# Fitting a minibinder to the helical face of a MarR regulator

A surface that mixes methionines and aromatic rings with lysines poses a double problem: a binder must bury the greasy groups while leaving each charge a partner or a route to water. This site, on a MarR-family DNA-binding transcriptional regulator from Carnobacterium, is such a surface, and the binder has 76 residues.

Target sequence: MFFDEECNKKEIGMEIRKLTNFIHRNIESRKIEDKGFPMTKMHAMILGYLNKFKDEEICQKDIEKKFSMRRSTTSKMLKNMEEKGLIERVSIERDARVKKLQLSKKGKSLVEEVSKEFQRIENLLSEGLTEEEIEQFFATLDKMQQNMLKDID

Starting binder: SETERLIEELERAEGGERAAAYRRARNYILSIEPPPELRFFQLVFFLGPDPPVDSDESLGAAAFALNLILDAERAQ

A model of the two together, with the target as the first chain:
Amino acid sequence: MFFDEECNKKEIGMEIRKLTNFIHRNIESRKIEDKGFPMTKMHAMILGYLNKFKDEEICQKDIEKKFSMRRSTTSKMLKNMEEKGLIERVSIERDARVKKLQLSKKGKSLVEEVSKEFQRIENLLSEGLTEEEIEQFFATLDKMQQNMLKDID
Amino acid sequence: SETERLIEELERAEGGERAAAYRRARNYILSIEPPPELRFFQLVFFLGPDPPVDSDESLGAAAFALNLILDAERAQ
């Protein structure tokens, strides 16, 4: 960085940090349900998993395995999500003693809100940019990322 | 596979080893082309504050991402 007060030279790293801060400020100004981001990241991960694989019979053991979590930790988390109305336990048709996990209406709505928020941010970022500008931006960003990765062990 | 090895590291990591295990998993995940299944989960991390690198949340999220990558590898 120059100490010359007449220099208006921009620095790539600072501009990236600045843009990231602007994105987060924009998101915070909208206050989605459950204040800030609407749930813990782990809750959101589980809801997304259940939504993505809603045609499968997902039980607590599947969560334990996918997330490499202990049964007691998983049980507490799922109970909390149930109490918040985010998920439900439902008997499967072939064996009423087996309970699968599924999204509640509230849980599904929160997953949809996350997806909509991401799309909104992408639309704002790309507003006024041509397809060519976006392609060049991704190409440039890829080079920067590769420069950073080759410097890591 | 490297994916399997990193999952095992996350499962075994205790105390001061947790941050290093998470960072190795994160670096590996960032070094590959992510399968489409990861996009929502990357969004979740983009839209909110990062948890501490040695937290259950961080290690669990990394393990989940690696398991999705492993599933994609095995489907080949």
């Amino acid at each position: 960085m120059f100490f010359d007060e007449e220099c208006n030279k921009k620095e790539i790293g600072m501009e990236i940090r600045k843009l990231t801060n602007f994105i987060h400020r924009n998101i915070e100004s909208r206050k989605i349900e459950d204040k800030g981001f609407p749930m813990t990241k782990m809750h959101a991960m589980i809801l997304g998993y259940l939504n993505k694989f809603k045609d499968e019979e997902i039980c607590q053991k599947d969560i334990e395995k996918k997330f490499s979590m202990r049964r007691s930790t998983t049980s507490k988390m799922l109970k909390n999500m149930e109490e918040k109305g985010l998920i439900e336990r439902v008997s499967i048709e072939r064996d009423a003693r087996v309970k699968k996990l599924q999204l509640s209406k509230k849980g599904k709505s929160l997953v949809e809100e996350v997806s909509k928020e991401f799309q909104r941010i992408e639309n704002l970022l790309s507003e006024g940019l041509t397809e060519e500008e976006i392609e060049q931006f991704f190409a440039t960003l890829d080079k920067m990322q590769q420069n950073m990765l080759k410097d890591i062990d | 596979s490297e994916t399997e090895r990193l999952i095992e590291e996350l499962e075994r990591a205790e105390g001061g080893e947790r941050a290093a295990a998470y960072r190795r998993a994160r670096n590996y995940i960032l070094s590959i082309e992510p399968p489409p299944e990861l996009r929502f989960f990357q969004l979740v991390f983009f839209l909110g504050p990062d948890p501490p690198v040695d937290s259950d949340e961080s290690l669990g999220a990394a393990a989940f991402a690696l398991n999705l990558i492993l599933d994609a590898e095995r489907a080949q």

Binder helix 3 lays a hydrophobic stretch, from F40 to L47, against the target, while helix 4 brings F64 onto target M45, Y49, K66 and F67. Binder D50 and D71 form salt bridges with target K41 and K66, respectively. All structures and outcomes here come from computation, not from experiment. Each mutant is built on, and compared with, the incumbent, the best design so far.

## 1. D50N and A61L

Predicted binding of the D50N/A61L mutant is weaker than the incumbent's. Binder position 50 trades its salt bridge to target K41 for a hydrogen bond, while L61 packs against target K41, M42 and M45, where alanine only grazed the methionines. The lost charge may outweigh the added packing, but the two effects cannot be separated.

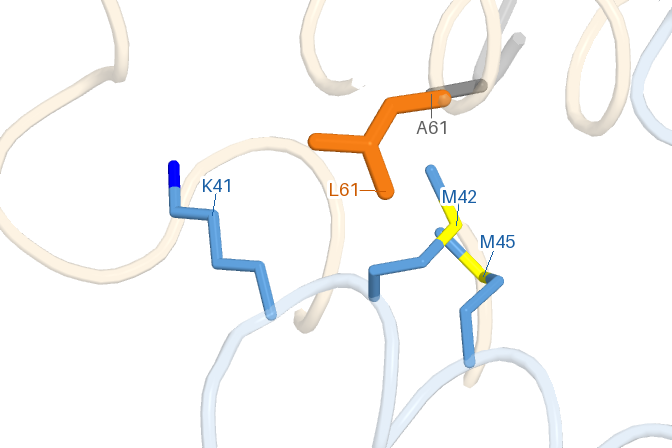
A61L beside target K41, M42 and M45, with the old side chain gray, the new one orange and target residues blue. These views use one predicted model apiece and draw its polar contacts as dashes; only those that persist from model to model count as bonds in the text.

## 2. V44D

For V44D, the predicted outcome is a loss of affinity. The valine, on helix 3, rests against target K41 and A44; aspartate finds no lasting partner, despite the nearby lysine. The binder shifts and its F40 leaves target G48 and V111, plausibly because a carboxylate is too costly to bury here.

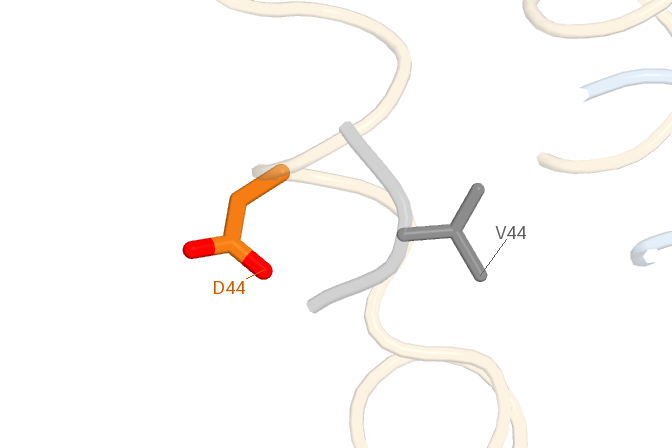
V44D, with the old binder superimposed on the new pose and no target residue near enough to draw.

## 3. E57L

Swapped into the incumbent, E57L does not appreciably alter predicted binding. Glutamate and leucine both lean on target M42 from helix 4, suggesting that this contact needs no charge. The starting design stays in place.

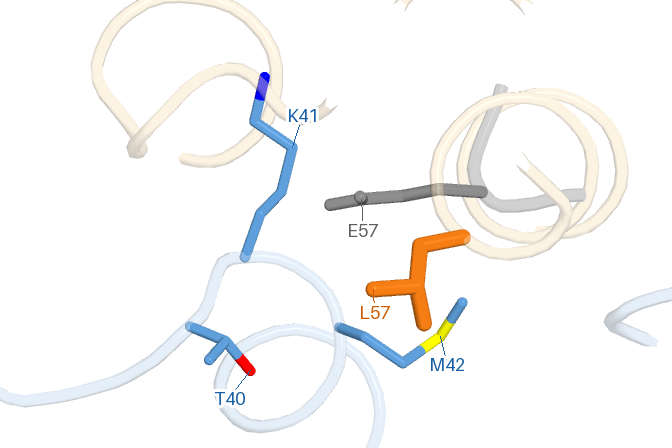
E57L with target T40, K41 and M42.

## 4. F46E

With F46E, modelled binding persists essentially unchanged. The helix 3 ring gives up its contact with target I23, and glutamate merely brushes target H24, while binder F40 gains target F118. Either the ring contributes little or the changes offset each other.

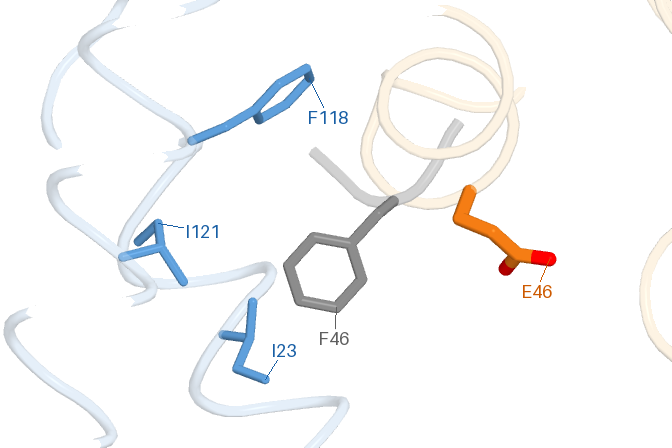
F46E with target I23, F118 and I121.

## 5. F40L and A63L

Benchmarked against the incumbent, F40L/A63L ranks far lower for predicted binding. Binder F40 originally lies against target G48, V111 and V114, and binder A63 against target F67. The mutant cannot be placed reliably, so there are no new contacts to interpret. Losing the ring or crowding helix 4 could each be responsible.

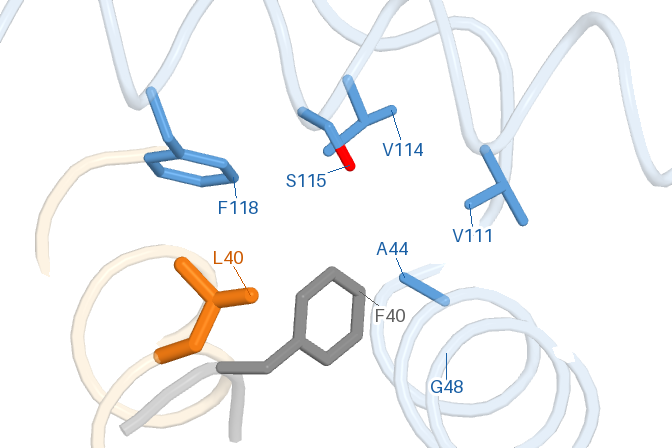
F40L with target A44, G48, V111, V114, S115 and F118.

## 6. E57D and F64W

With E57D and F64W, the modelled complex seems about as tightly bound, although the pose moves. Binder D57 hydrogen-bonds to the backbone of target K41 and M42. At binder position 64, tryptophan keeps target M45 and F67 and adds M42, I46, M69 and M77, but loses Y49 and the backbone hydrogen bond to K66. This looks like an even trade, and neither substitution is kept.

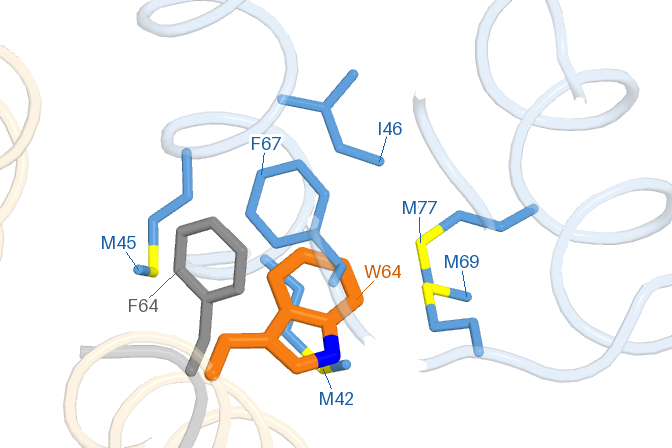
F64W among target M42, M45, I46, F67, M69 and M77, with the old binder superimposed on the new pose.

## 7. L47V and N67Y

The L47V/N67Y mutant is predicted to bind far more weakly than the incumbent. Shortening binder L47 nearly removes its contact with target I27. On helix 4, tyrosine lies along target K65 and K66 but lacks asparagine's hydrogen bond to the K66 backbone, and binder E11 loses target S68. Either substitution could account for the damage.

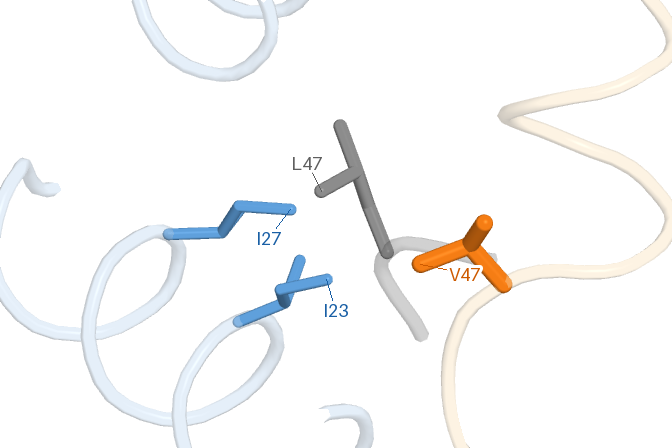
L47V near target I23 and I27, with the old binder overlaid on the new pose.

## 8. F46A

For F46A, the prediction is a gain of affinity, and this mutant becomes the incumbent. Alanine abandons target I23 and only skims H24, while binder F40 picks up target F118. F46E produced the same changes without a gain, so contacts alone do not explain it. Perhaps removing the ring helps helix 3 settle, and glutamate's size or charge cancels that benefit.

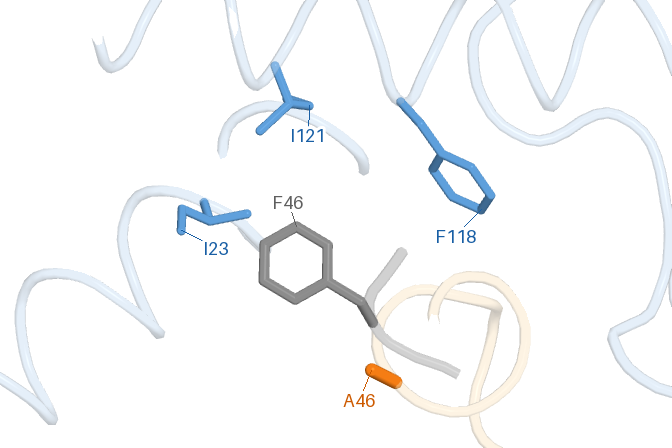
F46A with target I23, F118 and I121.

## 9. F45Q and G48V

Introduced into the new incumbent, F45Q and G48V impair predicted binding. Binder F45 covers target M45 and makes a backbone hydrogen bond to target K41; glutamine keeps neither interaction. In the binder loop, V48 firms up glycine's marginal contacts with target F37 and K41, but binder F40 and V44 both lose target F118. Poorer seating of helix 3 may outweigh the loop's new packing.

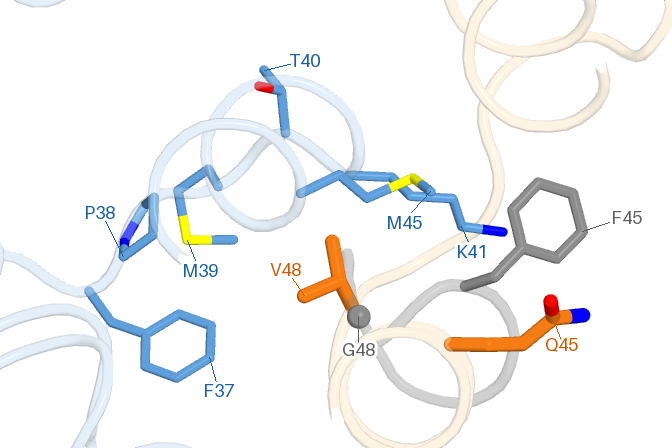
G48V and F45Q with target F37, P38, M39, T40, K41 and M45.

## 10. N67D

Relative to the incumbent, computed binding deteriorates with N67D. Aspartate gains a salt bridge to target K66 but loses the hydrogen bond to its backbone, and binder A63 comes away from target F67. An amide can donate a hydrogen bond where a carboxylate cannot, and that ability appears more valuable here than the ion pair.

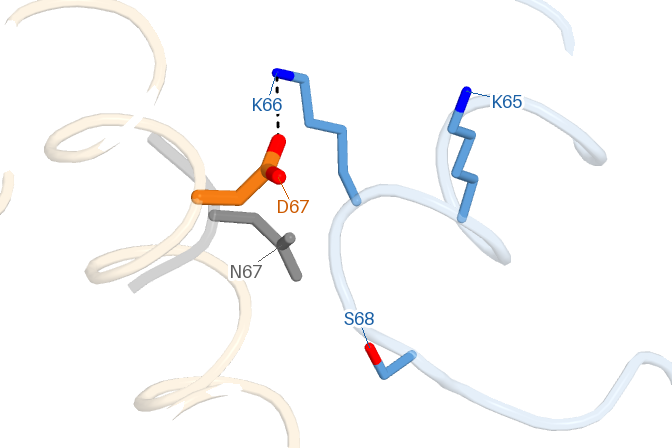
N67D with target K65, K66 and S68.

## 11. G60A and A63R

Set against the incumbent, G60A/A63R ranks lower for predicted binding. Binder A60 packs against target M42, F67 and M69, where glycine made scant contact. At binder position 63, alanine's packing on target F67 gives way to arginine's hydrogen bonds with the backbone of target F67 and S68, and binder E11 loses its packing on S68. The added contacts do not explain the decline, though crowding beside helix 4 might.

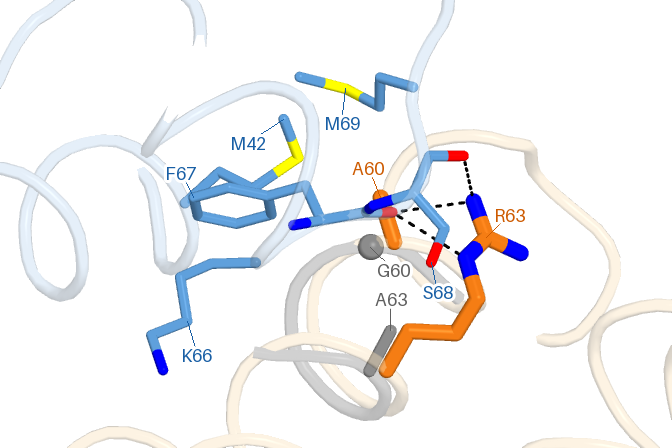
A63R and G60A with target M42, K66, F67, S68 and M69.

## 12. F41A

With F41A, the modelled complex seems far more loosely bound. The helix 3 ring lies over target G48 and Y49, whereas alanine reaches only target M45, and binder F40 also loses target F118. A glycine leaves a hollow on a helix surface, and this single substitution suggests that filling it matters greatly.

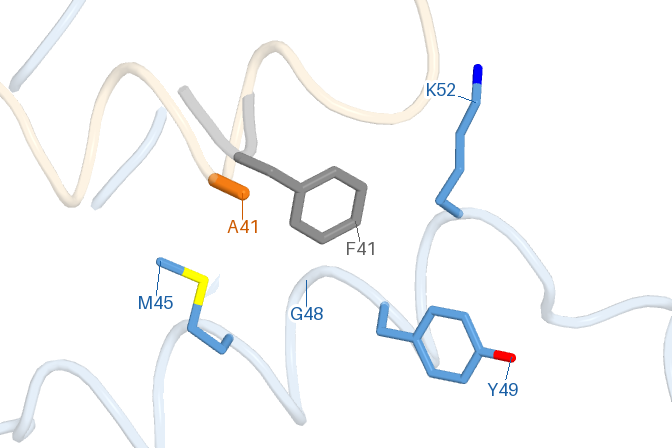
F41A with target M45, G48, Y49 and K52.

## 13. E8R and A72R

Predicted binding of E8R/A72R is on par with the incumbent's, and the pair is not kept. Neither binder position, on helices 1 and 4 respectively, holds a persistent target contact before or after. Extra positive charge seems tolerated at these two places.

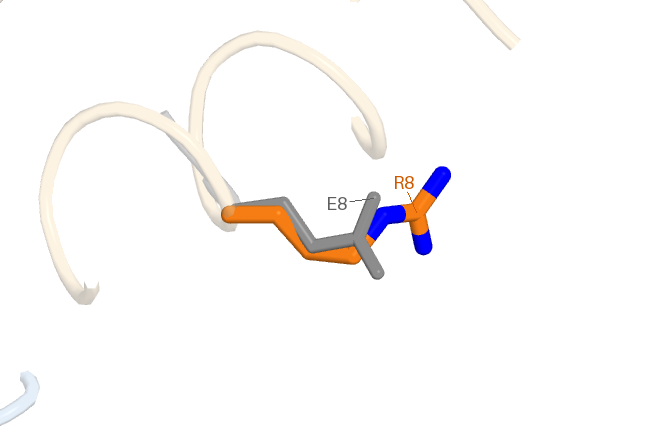
E8R, with no target residue close enough to show.

## 14. F45E and N67W

For F45E with N67W, the predicted outcome is a large loss of affinity. Binder E45 retains the backbone hydrogen bond to target K41 and the contact with M45, but now places a charge against that methionine. Binder W67 moves its hydrogen bond from the backbone of target K66 to that of K65. Most contacts survive, so the cost may lie in burying the acid, accommodating the indole, or both.

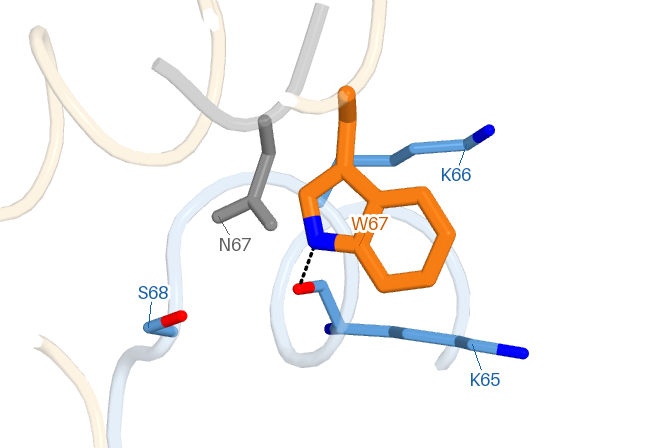
N67W with target K65, K66 and S68.

## 15. L47F and A61R

Placed in the incumbent, L47F and A61R severely impair predicted binding. At binder position 47, phenylalanine keeps target F118 and adds I23 and I27, yet binder F40 loses target V111 and F118. Binder R61 still meets target M45 but brings its positive charge close to target K41. Repulsion and a ring that unsettles helix 3 are both plausible causes.

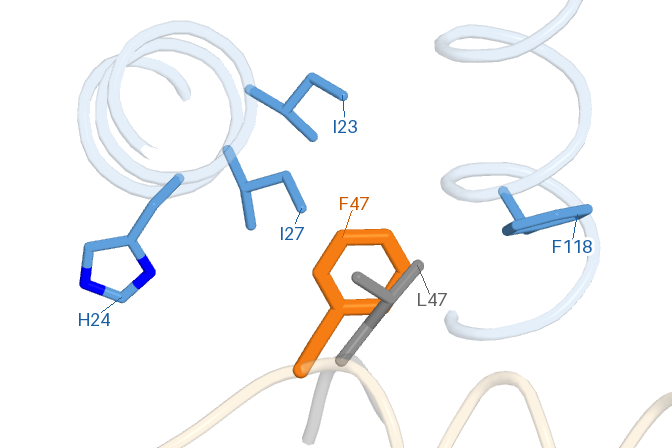
L47F with target I23, H24, I27 and F118.

## 16. G48M and A65V

With G48M and A65V, computed binding improves, and both substitutions pass into the incumbent. Where the binder's loop glycine hardly reached the target, methionine settles against target M39, K41 and A44. Binder V65 adds a contact with target M45 that alanine lacked. Both extend the nonpolar packing, so neither can take sole credit.

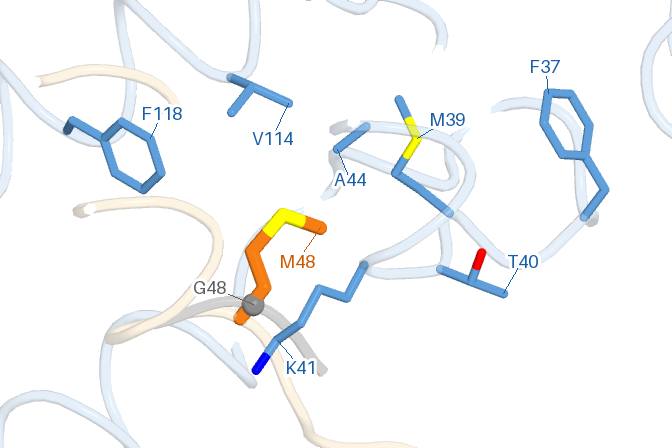
G48M with target F37, M39, T40, K41, A44, V114 and F118.

## 17. D56N and A61E

Compared with that incumbent, D56N/A61E ranks higher for predicted binding and replaces it. Binder position 56 loses only a faint contact with target T73. Alanine at binder position 61 touched just target M45; glutamate spans K41, M42 and M45 and hydrogen-bonds to the M42 backbone, although binder V65 loses M45. An acceptor near a lysine plausibly suits this spot better than the leucine or arginine tried earlier, but none of the three was tested alone.

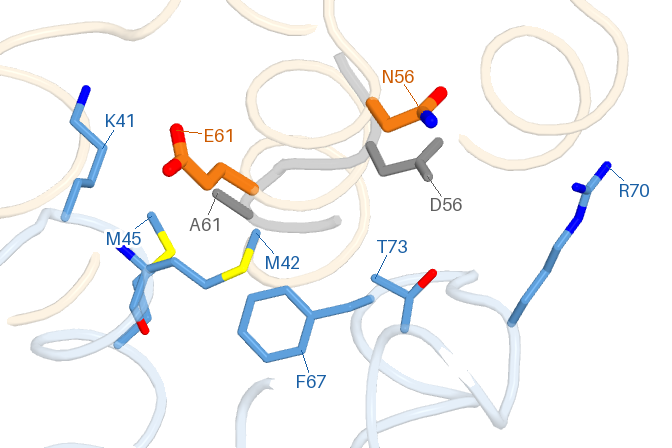
A61E and D56N with target K41, M42, M45, F67, R70 and T73.

## 18. F41M and G60V

With F41M and G60V, the modelled complex seems much more loosely bound. Binder F41 by now contacts target G48, Y49, K52 and F53, and methionine keeps only G48 and Y49. Binder V60 presses against target F67 and M69, while binder M48 loses its backbone hydrogen bond to target K41. Both a need for the ring and a shortage of room at position 60 would fit the earlier mutants.

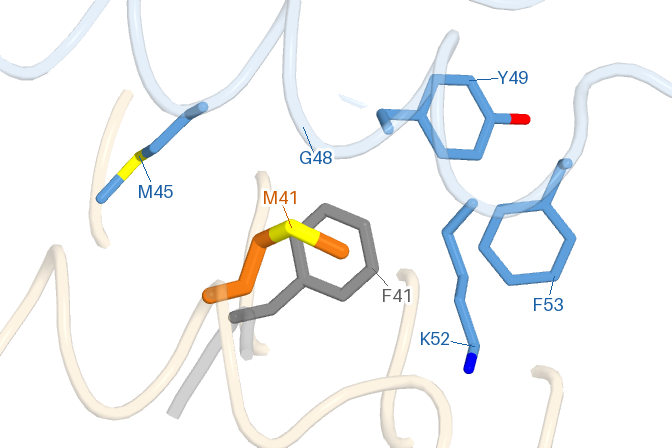
F41M with target M45, G48, Y49, K52 and F53.

## The resulting design

The best design overall is mutant 17, which carries F46A, G48M, D56N, A61E and A65V. It ranks far above the start for predicted binding, and its interface is modelled with confidence.

Final binder: SETERLIEELERAEGGERAAAYRRARNYILSIEPPPELRFFQLVFALMPDPPVDSNESLGEAAFVLNLILDAERAQ

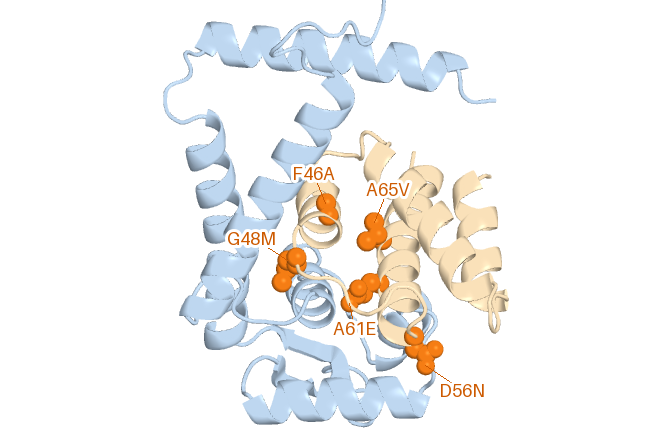
The final complex, with the target pale blue, the binder pale orange and side chains that differ from the start as orange spheres.

## What this target wants from a binder

The predictions favor a hydrophobic face on binder helix 3. The clearest evidence supports an aromatic ring at position 41, over target G48 and Y49, and a nonpolar valine at 44. Binder F40, F45 and L47 also look worth keeping, though each was changed only alongside another residue. At binder position 46, alanine is favored over phenylalanine or glutamate.

On helix 4, binder F64 covers target M45, Y49 and F67, and the mutant carrying tryptophan offers no predicted advantage. Position 67 is best served, among the residues tried, by asparagine bonded to the backbone of target K66. Around target K41 and M42, the predictions favor a flexible methionine at binder position 48 and glutamate at 61, each supported as half of a pair, with the salt bridges from binder D50 and D71 left intact.

The models disfavor trimming binder F41 to alanine or putting aspartate at 44 or 67. Less certainly, they disfavor polar residues at binder position 45, added bulk at 60 and 63, and a positive charge facing target K41.